Designing a minibinder for the transcriptional repressor MprA

The target was the transcriptional repressor MprA from Bacillota.

Target sequence: MQVLHEFNLLQNIFEDVFSMHFARYGLSWPKYKVLINLYMSGDYGLIQSELSAKLLVSRANITSLIERLEKEDLVIRRNDSADKRVFRVYLSNRAVALMHAFLPIHNDFVHKAMSSLSTSEKKELIFLLKKLNTGLD

Starting binder sequence: SLTPAEIEALELFAELVVNPNEKFGDAALEELEEMAEETGSELVEEIYENFVDYWLAYLILFLFHR

The predicted pose of the binder on its target:
Amino acid sequence: MQVLHEFNLLQNIFEDVFSMHFARYGLSWPKYKVLINLYMSGDYGLIQSELSAKLLVSRANITSLIERLEKEDLVIRRNDSADKRVFRVYLSNRAVALMHAFLPIHNDFVHKAMSSLSTSEKKELIFLLKKLNTGLD
Amino acid sequence: SLTPAEIEALELFAELVVNPNEKFGDAALEELEEMAEETGSELVEEIYENFVDYWLAYLILFLFHR
Repeated sequence: MQVLHEFNLLQNIFEDVFSMHFARYGLSWPKYKVLINLYMSGDYGLIQSELSAKLLVSRANITSLIERLEKEDLVIRRNDSADKRVFRVYLSNRAVALMHAFLPIHNDFVHKAMSSLSTSEKKELIFLLKKLNTGLD
Repeated sequence: SLTPAEIEALELFAELVVNPNEKFGDAALEELEEMAEETGSELVEEIYENFVDYWLAYLILFLFHR
């Protein structure tokens, strides 16, 4: 299990590096996941239950996260026109501007994080990680 | 203007960014690789390489956390 220990160390490094990257822009993985889903939904927005399902998080956790984002003026909640007991979540104007500025920076960051590997090496690593994961299920 | 292949490649990348999952990621990676080879499109190749970076980053961060 030496390989799994080394992989766990790599995961921890990646978590730290990505967390620091997100934090420079007032973000975190959970916040980013909500914002990118809303960004792609545009003016349509998403119901909180749809976000819970898409992000694979509990209703309590999504509610807490949306409340934090609302306090930060990154999302707006409105009652759904079809069902007034349901909230639909949208990006605020500030969050649209933030995501417009952030996404090119994030793309460059992801590219640089992987830049020590060639495309061939990245593909081989993907294949091996998937093979190992299948063996542990 | 973008070709149909270039539009499809962009749509595959956008879907990975929004909802990464192992089944989609594997299928889309194969499709993008084939599209890049078949079309010779520089944009499709760029999208494919970006997809590889995002998909690998996702796997490193989240594999085994399910």

All structures and binding outcomes described here were predicted by computer, not measured.

1. The first variant changed binder Val17 to Leu, Ala57 to Met and Leu59 to Val, all in helices. The modelled interface improved, making this the current lead. Ala57, in helix 3, had only grazed a hydrophobic patch, whereas methionine reached target Phe18, Trp29, Val110 and Met114. Leu17 kept helix 1 against target Ile36, and position 59 shifted from target Ile126 and Lys130 to Leu129. Filling the patch probably helped, though no mutation was tested alone.

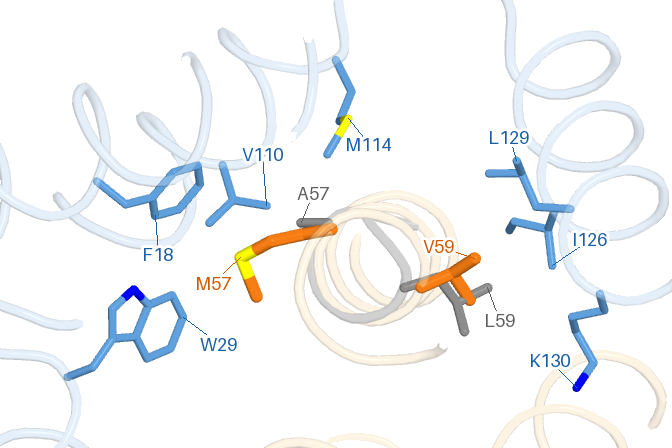
Ala57 to Met and Leu59 to Val near target Phe18, Trp29, Val110, Met114 and Leu129, with old side chains gray, new ones orange and target residues blue. Here and below, any dashes link polar atoms that lie close in one sampled model; some don't hold up in repeat predictions, and the text doesn't count them.

2. With Asp26 to Arg and Phe62 to Ile, the modelled interface deteriorated, and the lead stayed. Asp26, in helix 2, had formed a salt bridge with target Lys130, while arginine found no stable partner. Ile62 still touched target Trp29, as phenylalanine had. The reversed charge beside a lysine seemed the likelier cause.

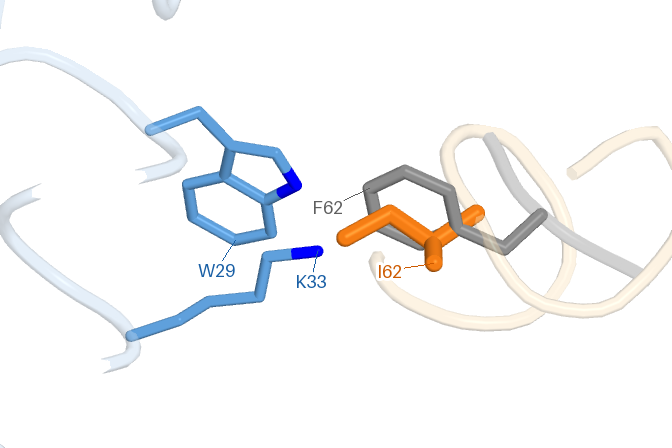
Phe62 to Ile, with target Trp29 and Lys33.

3. Next came Ala14 to Phe, Tyr48 to Glu and Asp53 to Leu. The modelled interface deteriorated sharply, and the binder could no longer be placed reliably. In the lead, Ala14 touched target Met40, Tyr48 hydrogen-bonded to target Lys123, and Asp53 had a hydrogen bond to target His111 and a salt bridge with Lys122. Leucine can make neither of those bonds, but without a dependable structure the cause remained open.

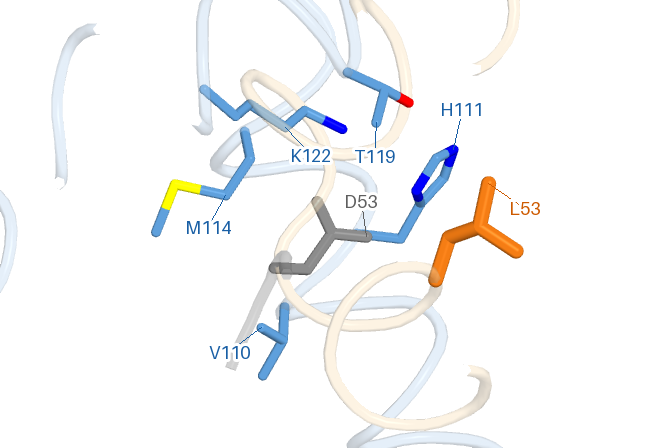
Asp53 to Leu, overlaid on the lead's pose, with target His111, Met114 and Lys122.

4. Ile60 to Asn, Phe62 to Leu and Leu63 to Ile, all late in helix 3, caused the modelled interface to deteriorate. Ile60 had nestled against target Leu10, Gln11 and Phe14; asparagine offered only a hydrogen bond to Gln11. Leu62 left target Trp29, while Ile63 held target Asn133 and traded Lys130 for Leu129. A polar amide was probably a poor cover for the hydrophobic surface under position 60.

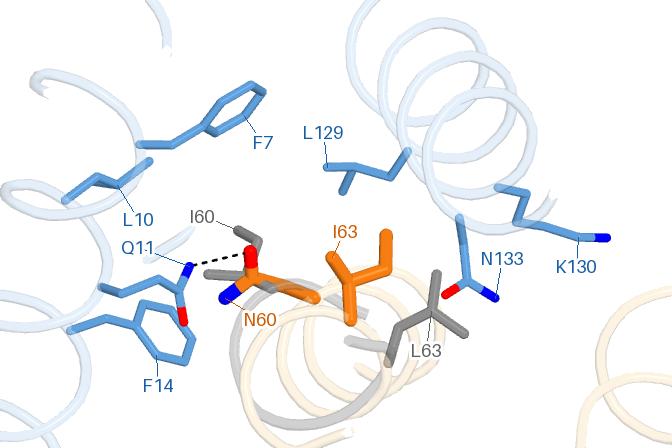
Ile60 to Asn and Leu63 to Ile, with target Leu10, Gln11, Phe14, Leu129 and Asn133.

5. When Tyr48 to Phe, Asp53 to Lys and Leu63 to Lys were combined, the modelled interface deteriorated severely. Lacking a hydroxyl, Phe48 lost the hydrogen bond to target Lys123. Lys53 still bonded to target His111 but put a positive charge beside Lys122 in place of the salt bridge. Lys63 turned from target Lys130 and Asn133 to pair with Glu15. That new pair apparently did not offset the losses.

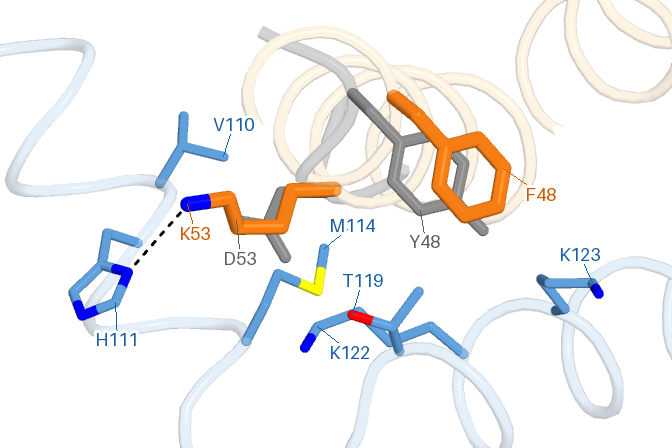
Asp53 to Lys and Tyr48 to Phe, with target His111, Thr119, Lys122 and Lys123.

6. Two helix 1 mutations, binder Ala14 to Arg and Val18 to Ile, left the modelled interface essentially unchanged, so neither was kept. Arg14 stayed against target Met40 and added a hydrogen bond to its backbone. Ile18 retained target Asn37 and Met40, gained a backbone hydrogen bond to Asn37 and lost Ile36. This region seemed to tolerate larger side chains without rewarding them.

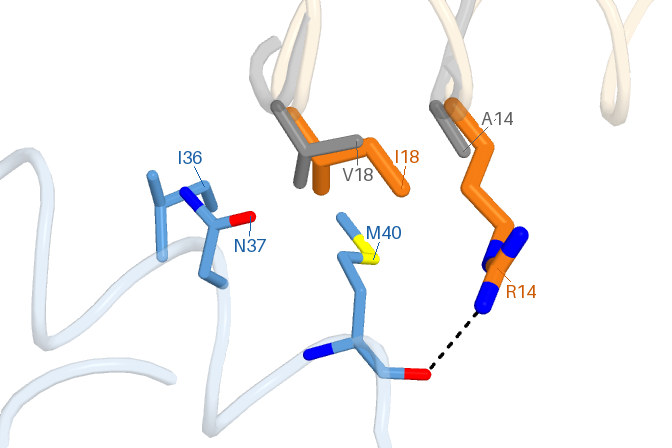
Val18 to Ile and Ala14 to Arg, with target Ile36, Asn37 and Met40.

7. Ile60 to Gln was paired with Leu63 to Tyr, and the modelled interface deteriorated. Gln60 still lay against target Gln11 and Phe14 but lost Leu10 and the backbone hydrogen bond to Gln11. Tyr63 gave up target Lys130 and scarcely reached Asn133. As in variant 4, an amide at position 60 was a suspect, although the bulky ring may also have contributed.

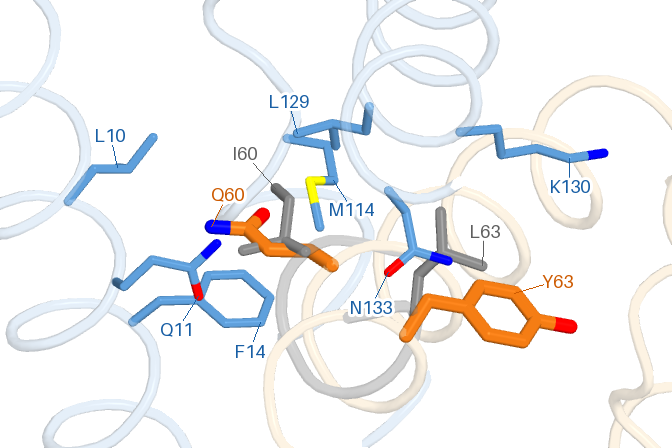
Ile60 to Gln and Leu63 to Tyr, with target Leu10, Gln11, Phe14, Lys130 and Asn133.

8. After Leu17 to Tyr and Asp53 to Ile, the modelled interface deteriorated. Tyr17 met target Ile36 just as leucine had. Ile53 rested on target Val110, His111, Met114 and Lys122, but without the aspartate's hydrogen bond or salt bridge. Nonpolar packing was presumably a poor substitute for those bonds.

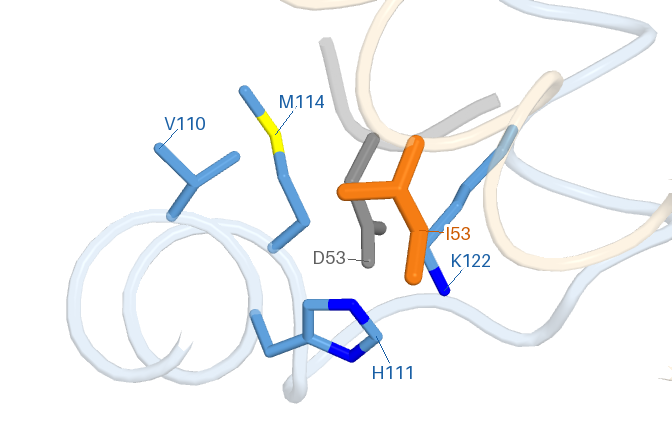
Asp53 to Ile, with target Val110, His111, Met114 and Lys122.

9. This variant carried Asp53 to Arg, Met57 to Tyr and Phe64 to Val, and its modelled interface deteriorated. Arg53 kept a hydrogen bond to target His111 but brought a like charge close to Lys122. Tyr57 exchanged target Trp29 for His106. Phe64 had spanned target Phe7, Leu129, Asn133 and Leu136, whereas the smaller valine reached only Gln11. Either repulsion or lost packing could have been responsible.

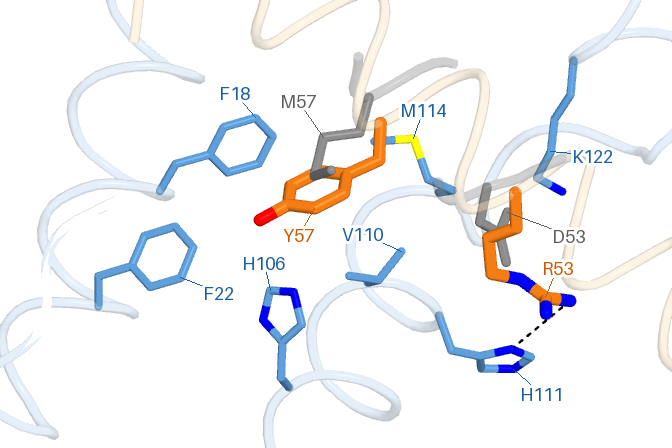
Met57 to Tyr and Asp53 to Arg, with target Phe18, His106, His111, Met114 and Lys122.

10. Asp53 to Gln with Leu63 to Gln made no appreciable difference to the modelled interface, and the lead was retained. Gln53 hydrogen-bonded to both target His111 and Lys122, the aspartate's partners. Gln63 merely brushed target Lys130 and Asn133, which leucine had rested on. Position 53 therefore seemed to need a hydrogen-bond acceptor more than a negative charge.

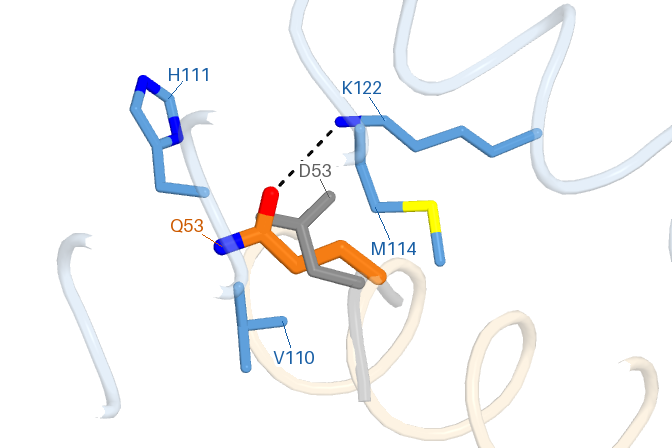
Asp53 to Gln, with target Val110, His111, Met114 and Lys122.

11. With Glu8 to Arg, Met57 to Leu and Leu63 to Gly, the modelled interface held level, and none was adopted. Neither side chain at position 8, in helix 1, engaged the target. Leu57 occupied much the same patch as methionine, touching target Phe14 instead of Trp29. Gly63 had no lasting contact, suggesting that Leu63 had been contributing little.

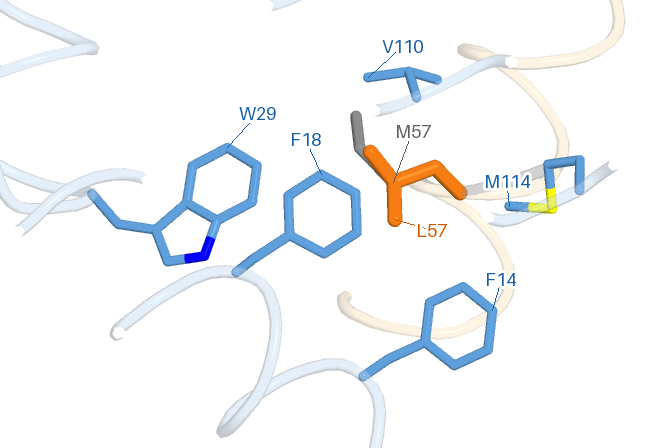
Met57 to Leu, with target Phe14, Phe18, Trp29, Val110 and Met114.

12. Binder Val18 to Thr, Glu33 to Lys and Leu56 to Ile together made the modelled interface deteriorate. Thr18 lost target Ile36 but stayed on Asn37 and Met40. Ile56 kept leucine's neighbours, target Met114, Lys122, Leu125 and Ile126. In helix 2, Lys33 forfeited the salt bridge to target Lys123, and the bridge from binder Glu22 to target Lys130 also disappeared. Lost charge pairing was the most visible explanation, though isoleucine's branching may have mattered too.

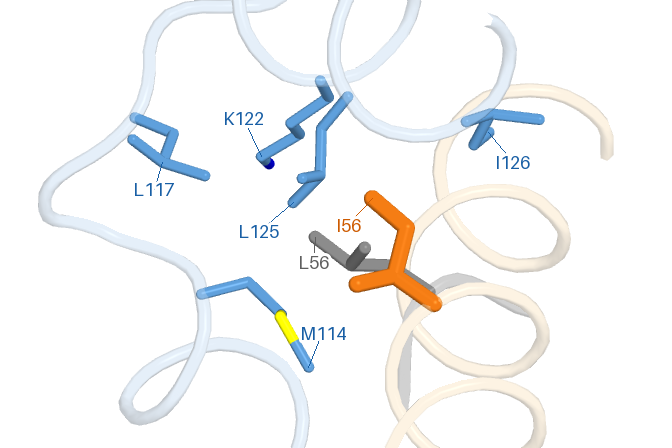
Leu56 to Ile, with target Met114, Lys122, Leu125 and Ile126.

13. For binder Val18 to Ile, Tyr54 to Asn and Leu63 to Ile, the modelled interface stayed about the same, and so did the lead. Ile18 again lost target Ile36, while Ile63 added target Leu129. Tyr54, in helix 3, had lain along target His106, Asn107 and Val110 and hydrogen-bonded to Asn107; asparagine hardly made contact. Either the tyrosine was dispensable or the other mutations masked its loss.

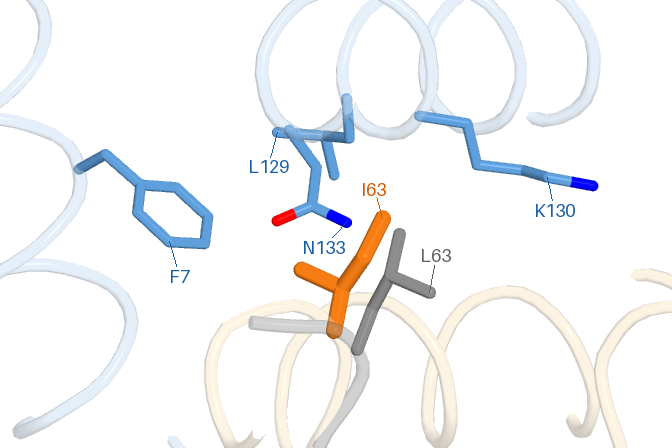
Leu63 to Ile, with target Phe7, Leu129, Lys130 and Asn133.

14. Val52 to Thr and Leu56 to Gln, a turn apart in helix 3, were tried together. The modelled interface deteriorated markedly. Thr52 stayed by target Lys122 and swapped Lys123 for Thr119. Gln56 lost target Lys122 but remained among Met114, Leu125 and Ile126. Burying an amide among these hydrophobic side chains probably cost hydrogen bonds to water that they could not replace.

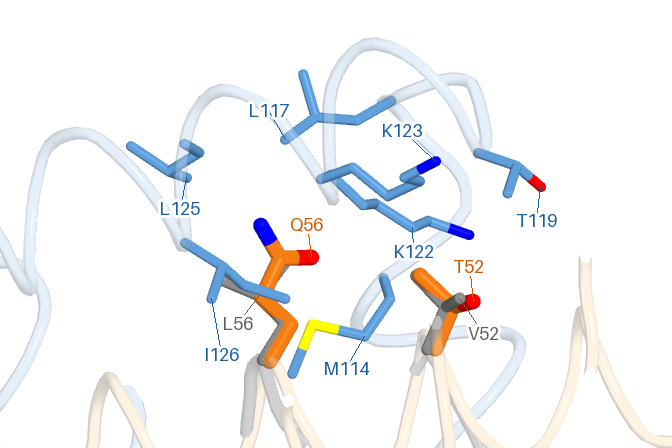
Leu56 to Gln and Val52 to Thr, with target Met114, Thr119, Lys122, Leu125 and Ile126.

15. With Leu61 to Arg and Leu63 to Val, the modelled interface improved, and this variant became the current lead. Arg61 kept leucine's contacts with target Phe14 and Trp29 but lost Glu15. Val63 held target Asn133 and traded Lys130 for the hydrophobic Phe7 and Leu129. Arginine can lie favorably against aromatic rings, and the compact valine may have fitted more snugly, but their contributions were not separated.

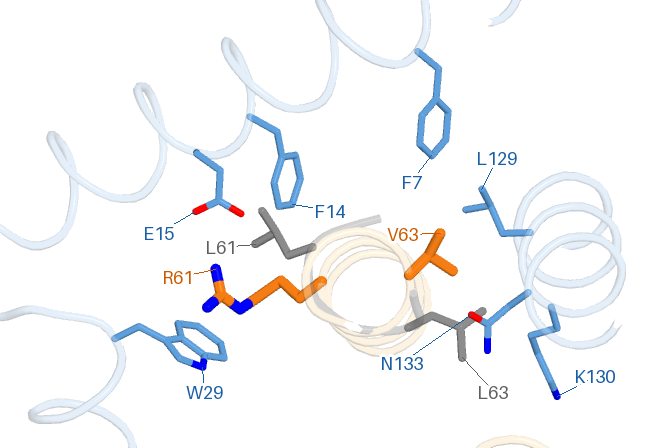
Leu61 to Arg and Leu63 to Val, with target Phe7, Phe14, Trp29, Leu129 and Asn133.

16. Glu49 to Lys, Met57 to Ala and Val59 to Asp were then made in helix 3, and the modelled interface deteriorated steeply. Lys49 lost the glutamate's hydrogen bond to target Thr119. Ala57 only skimmed the patch that methionine had filled. Asp59 lost target Lys130 and set a charge against Leu129. The emptied patch and the misplaced charge were both plausible causes.

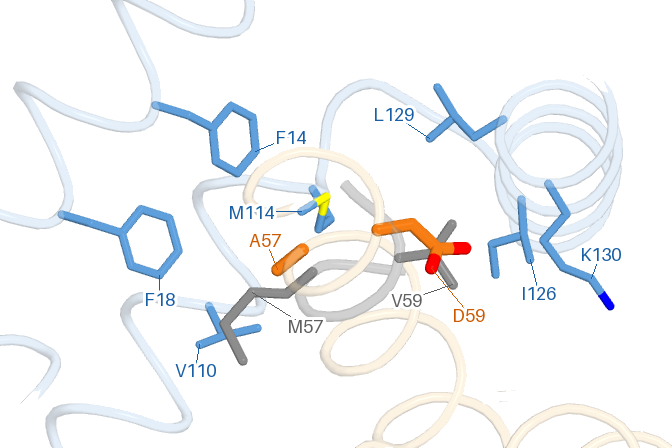
Met57 to Ala and Val59 to Asp, with target Phe14, Phe18, Met114, Leu129 and Lys130.

The best design overall was variant 15, which carried Val17 to Leu, Ala57 to Met, Leu59 to Val, Leu61 to Arg and Leu63 to Val. Its interface was predicted with confidence and improved on the starting model.

Final binder sequence: SLTPAEIEALELFAELLVNPNEKFGDAALEELEEMAEETGSELVEEIYENFVDYWLMYVIRFVFHR

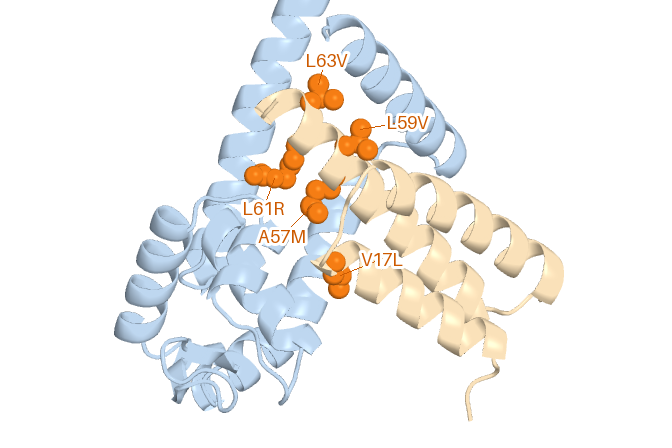
The whole final complex, with the target pale blue, the binder pale orange and side chains that differ from the start as orange spheres.

Since mutations always came in groups, the lessons for single positions remain inferences. The predictions favored a hydrophobic face on binder helix 3: leucine at 56 against target Met114, Leu125 and Ile126, methionine or leucine at 57 against target Phe18 and Val110, and isoleucine at 60 and phenylalanine at 64 near target Phe14. Valine suited 59 and 63 beside target Leu129, though 63 was fairly forgiving, and arginine was accommodated at 61 against target Trp29.

Around that core, the predictions favored partners for the target's lysines: aspartate or glutamine at binder position 53 for Lys122 and His111, Tyr48 and Glu33 for Lys123, and acidic residues at 22 and 26 for Lys130. They argued against positive charges at 26, 33 or 53, nonpolar residues at 53, amides at 56 or 60, aspartate at 59, and shrinking 57 or 64.